# Side-chain replacements in a minibinder against an ArsR family regulator

The target was an ArsR family transcriptional regulator from Hyphomicrobiales, possibly one domain of the full protein. Its site was a largely helical surface, with aromatic and aliphatic residues bordered by polar ones.

Target sequence: MQQTKFFQCLSDETRLRALLLFEDERELCVCELSHALDQQQPKISRHMAAMREAGIVSSERKAQWVFYSLNKTMPVWQKEILVAAIRGNKDDPQTIKDKKRLANMTGRPERNAVA

Starting 69-residue minibinder: MDNLTEDEMFWILFMLYRAYYRSGGNRRYLRALRRAFRIFREILRERGSDSSDTREFLRFFRRILRELD

All structures and binding effects described here were computed, and none was measured. Each candidate was made from the working design, the best so far, and compared with it. Residues belong to the binder unless marked as the target's.

## The helical binding face and its edges

L16W/R35M was predicted to bind far more weakly than the starting design. L16 in helix 1 had rested against target I81, and R35 in helix 2 against target W77. The candidate could not be placed reliably, so crowding by the bulky tryptophan was only a possible cause.

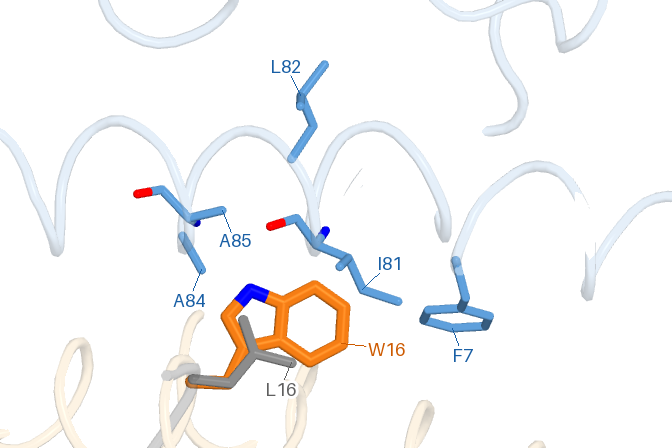
L16W overlaid on the earlier pose near target F7, I81 and A85, with the old side chain gray, the new one orange and target residues blue. These views use one predicted model apiece and draw its polar contacts as dashes; the discussion ignores those that don't recur across predictions.

I12M/L16F/R35N/A36G also brought a large predicted loss. Besides altering positions 16 and 35, it replaced I12, which had touched target F7 and S11, and A36, another neighbor of target F7. No dependable binding geometry emerged. Glycine may have loosened helix 2, but its effect could not be separated from the others.

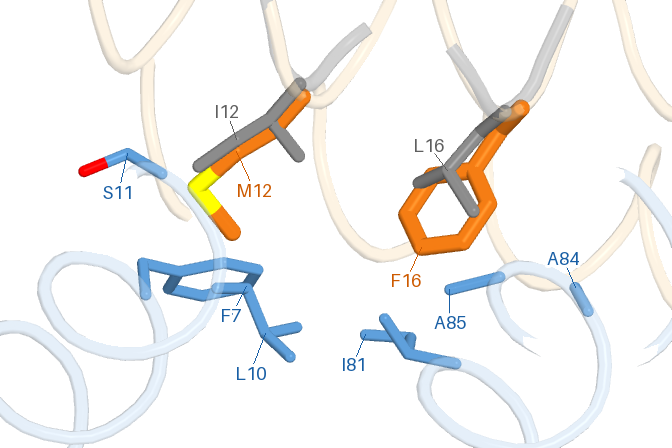
I12M and L16F overlaid on the earlier pose near target F7, S11 and I81.

With R18L/R22T in helix 1, predicted affinity was much lower. R18 had hydrogen-bonded to target N89, whereas the nonpolar leucine found no lasting partner. T22 formed a backbone hydrogen bond with target R87, and A19 and Y29 gained packing, evidently without compensating.

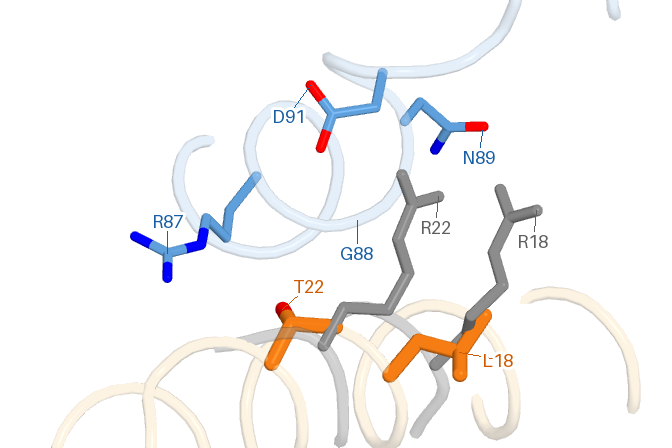
R18L and R22T beside target R87, G88 and N89.

I12L/R22E/A32E/R35K was expected to hurt binding severely. The small A32 had fitted against target I81, and a glutamate there might have pushed charge against that hydrophobic residue, near the acidic target E80. With the candidate's position uncertain, this remained an inference.

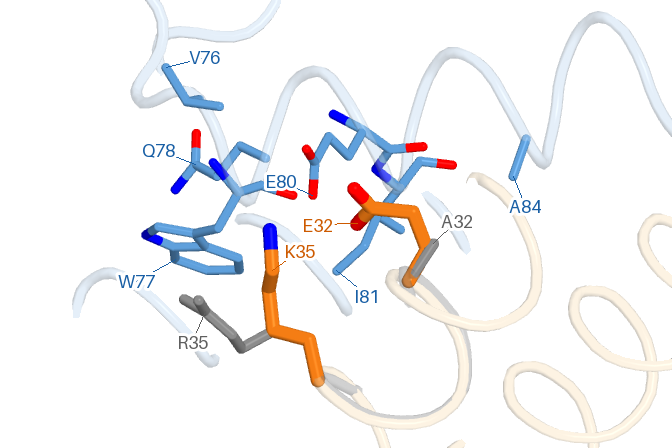
A32E and R35K overlaid on the earlier pose near target W77, E80 and I81.

Predicted binding was sharply reduced by N3D/D7S/I39L/S52E. In helix 2, L39 kept the isoleucine's contacts with target F7 and W77 but lost target Q3. D3 made a backbone hydrogen bond with target Q8, while positions 7 and 52 stayed unengaged. These modest changes did not explain so large an effect.

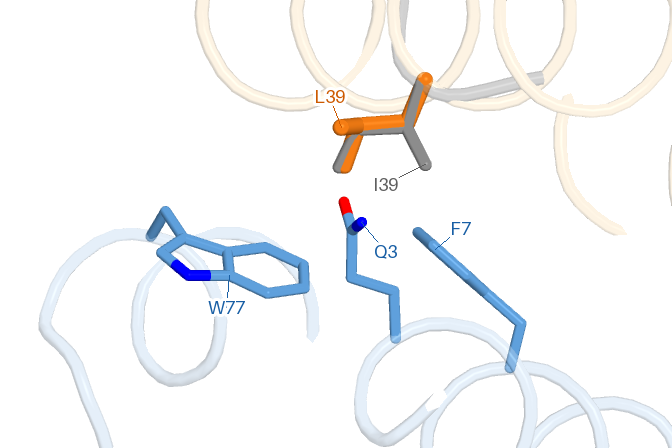
I39L with target Q3, F7 and W77.

## Helix 1 and the central packing

W11R/M15I was predicted to bind more tightly and became the working design. W11 had covered target S11 and L16, whereas arginine only grazed target S11. I15 kept the methionine's contact with target A85 and also reached target L16, while binder L16 gained target A85. The more rigid isoleucine may have filled this hydrophobic patch better, although neither replacement was tested alone. The gain came despite the loss of the R31 salt bridge to target E80 and the I39 contact with target Q3.

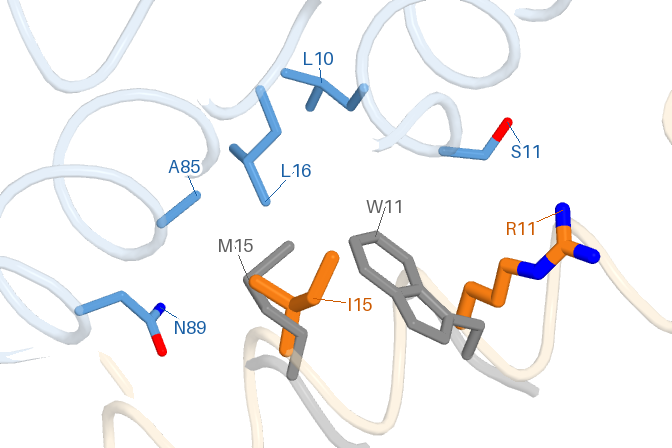
W11R and M15I near target S11, L16 and A85.

For R18K/F40I, predicted affinity was lower than for the new working design. K18 exchanged the hydrogen bond to target N89 for a salt bridge with target D92. I40 in helix 2 still met target F7, but perhaps less favorably than an aromatic ring had.

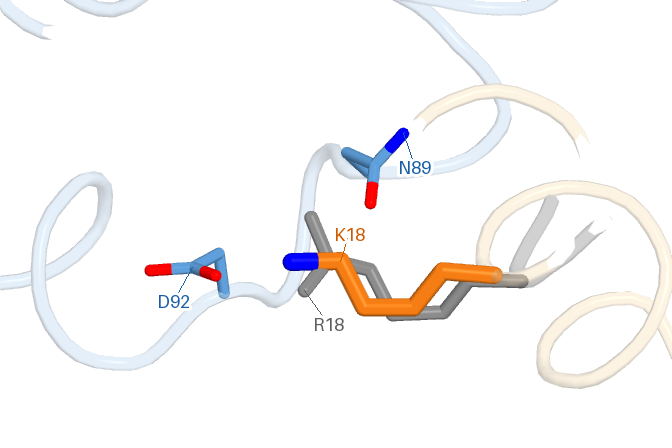
R18K with target N89 and D92.

E8L/I12F/L16I/R18M produced a large predicted loss. Position 12 had by now spanned target F7, L10 and S11, but phenylalanine retained only target L10. Position 16 kept target A84 while losing target I81 and A85, and M18 lacked the hydrogen bond to target N89. The binder shifted on the site, suggesting that the reshaped helix no longer fitted its original position.

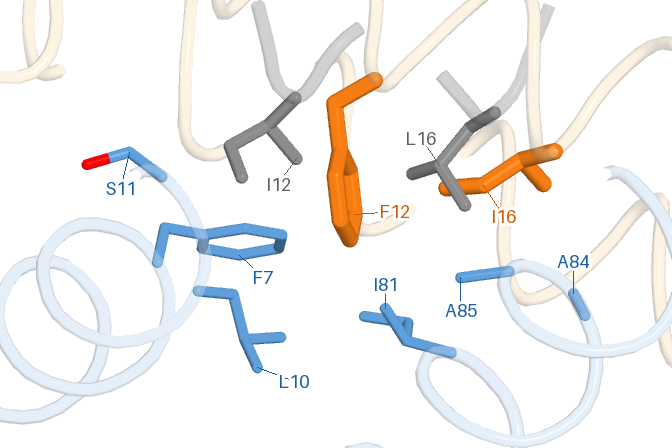
I12F and L16I among target F7, L10, S11, I81, A84 and A85.

The L16V/R35L candidate was predicted to bind much more weakly. L16 had reached target I81, A84 and A85, whereas the shorter valine only brushed the first two. L35 still lay against target W77. Lost hydrophobic packing at position 16 was a plausible cause, although removing the arginine could also have contributed.

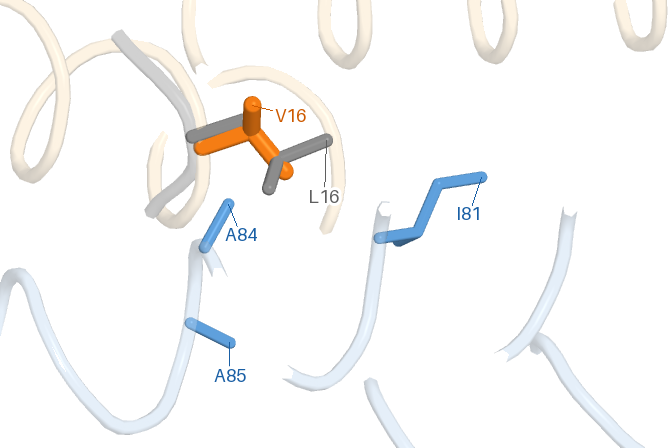
L16V facing target I81, A84 and A85.

## The N-terminal loop and the polar rim

M1S/N3E/I12V/F14G improved predicted binding, and all four replacements joined W11R/M15I in the working design. M1 had only skimmed target K5, whereas S1 formed a backbone hydrogen bond with target Q8. E3 preserved a similar bond, and E8 gained both packing and a hydrogen bond with that glutamine. The smaller V12 still met target F7, L10 and S11, though A36 lost target F7. Position 14 had no persistent contact before or after. Closer engagement of target Q8 may have driven the gain, but no single replacement could be credited.

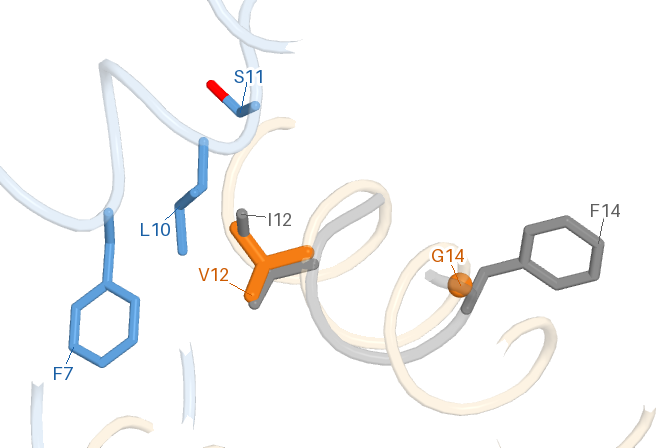
I12V and F14G, shown with target F7, L10 and S11.

E8I/A32R/F40L/I43M lowered predicted affinity greatly. R32 formed a salt bridge with target E80 in place of the alanine's contact with target I81, L40 retained target F7, and M43 reached target Q3, T4 and F7. However, I8 could not hydrogen-bond to target Q8, L4 lost its packing, and V12 lost target L10. The added contacts apparently did not offset those surrendered.

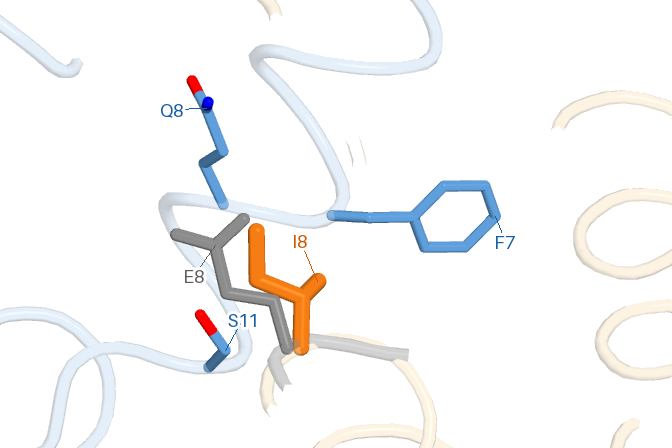
E8I beside target F7, Q8 and S11.

Predicted binding was essentially unchanged by R18K/R28P, which was not carried forward. R18, now only marginally touching target N89, gave way to a lysine paired with target D92. P28 removed a positive charge near target R87. Both changes looked electrostatically favorable, but exposed charges are screened by water, and proline may have strained helix 2.

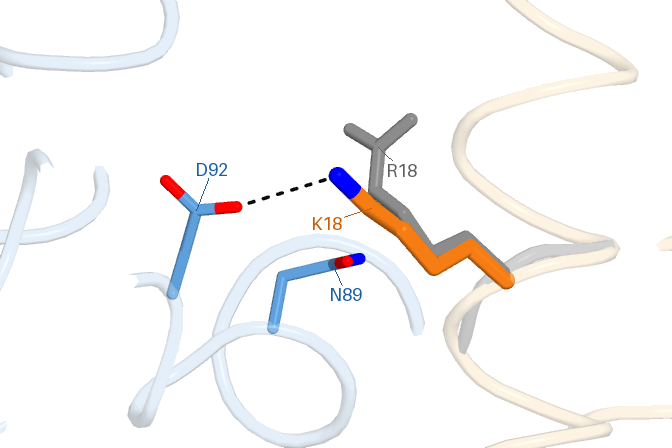
R18K near target N89 and D92.

L4H/R22K was expected to hurt binding substantially. L4 in the loop had nestled against target F7 and Q8, while the more polar histidine made no stable contact. K22 lost the arginine's hydrogen bond to target N89. Backbone hydrogen bonds from E3 to target Q8 and from I15 to target N89 also disappeared, suggesting that both ends of helix 1 had loosened.

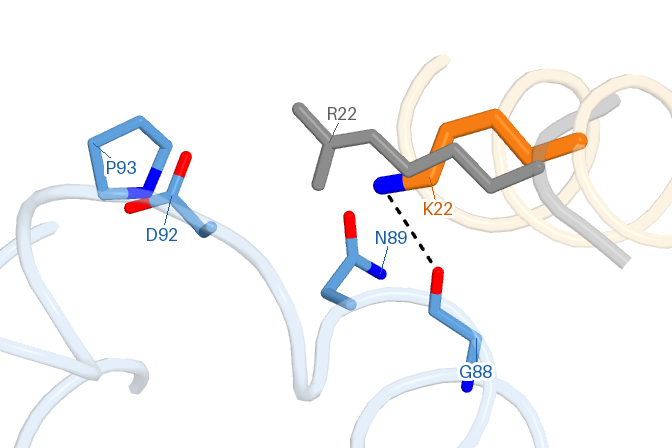
R22K with target G88, N89, D92 and P93.

## Helix 2 and the target's aromatic patch

A large predicted loss followed V12L/R35Y. Leucine kept target F7 and L10 but lost target S11, while E8 separated from target Q8 and R11 from target S11. Y35 remained against target W77. The longer side chain at position 12 may have displaced its neighbors, although the tyrosine could not be excluded as a cause.

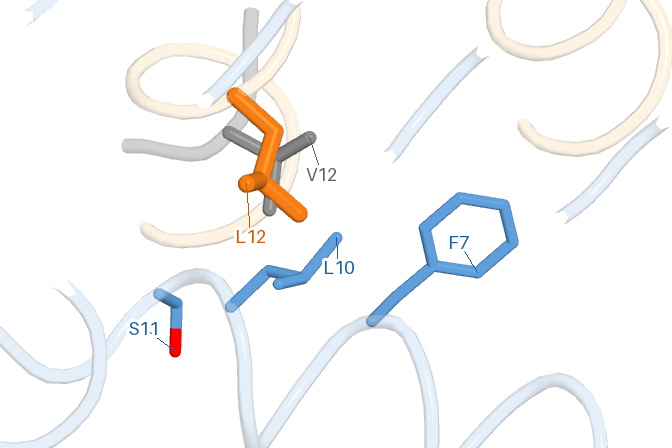
V12L against target F7, L10 and S11.

E8G/Y29A/R35L/I43Y was predicted to bind far more weakly. Glycine removed the E8 contacts with target Q8. Y29 had spread across target A84, R87 and G88, whereas alanine scarcely reached the first of these. L35 retained target W77, and position 43 stayed peripheral. Truncating two well-engaged side chains was a likely explanation.

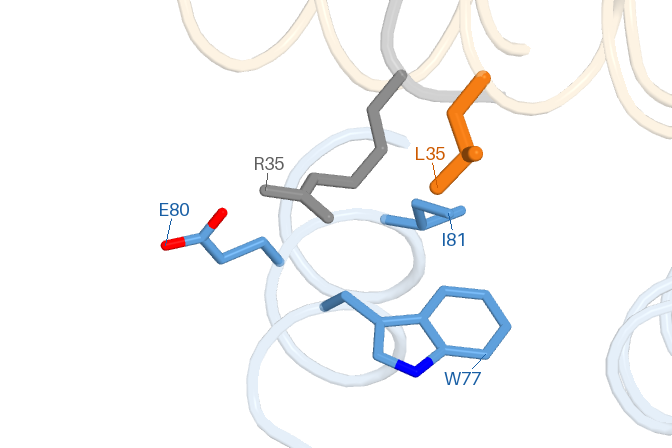
R35L near target W77, E80 and I81.

With Y29S/I39L, predicted binding was reduced. Serine left only a glancing contact with target A84, while L39 met target F7 and W77 as isoleucine had. This pointed to the missing tyrosine ring, although I39L had also appeared in an earlier predicted loss.

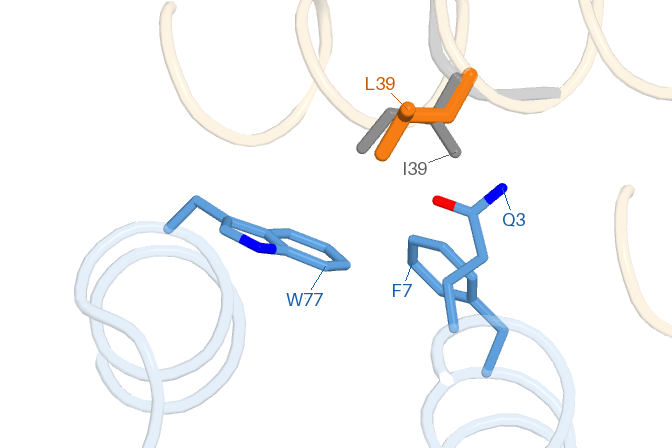
I39L beside target Q3, F7 and W77.

## The interface as a whole

The best design combined W11R/M15I with M1S/N3E/I12V/F14G. It was predicted to bind more tightly than the starting design, with a confidently modelled interface.

Final sequence: SDELTEDEMFRVLGILYRAYYRSGGNRRYLRALRRAFRIFREILRERGSDSSDTREFLRFFRRILRELD

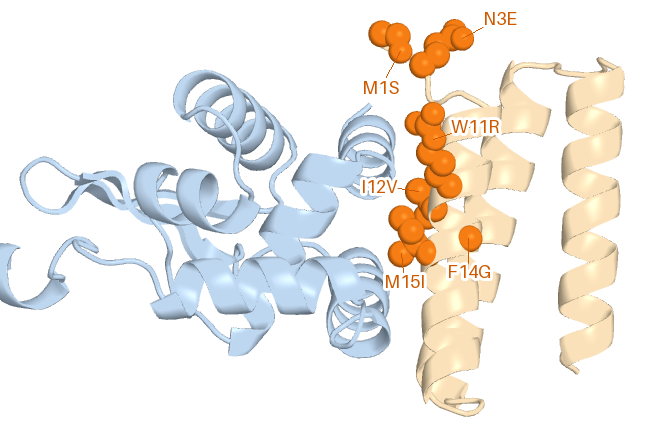
The final complex, with the target pale blue, the binder pale orange and side chains that differ from the start as orange spheres.

The predictions favored a closely fitted hydrophobic center, although every preference was inferred from grouped replacements. Helix 1 was best served by a compact, beta-branched residue at position 12 against target F7, L10 and S11, isoleucine at 15 against target L16 and A85, and leucine at 16 against target I81 and A85. Helix 2 supplied a broad aromatic ring at 29, a small residue at 32, arginine at 35 along target W77, and hydrophobic I39 and F40 against target F7.

At the edges, the predictions favored L4 against target F7 and hydrogen bonds to target Q8 and N89, supplied by the N-terminal backbone, E8 and R22. They disfavored candidates that reshaped L16, enlarged position 12, truncated Y29, replaced R35 or gave up these edge contacts, and additional salt bridges were no dependable route to higher predicted affinity.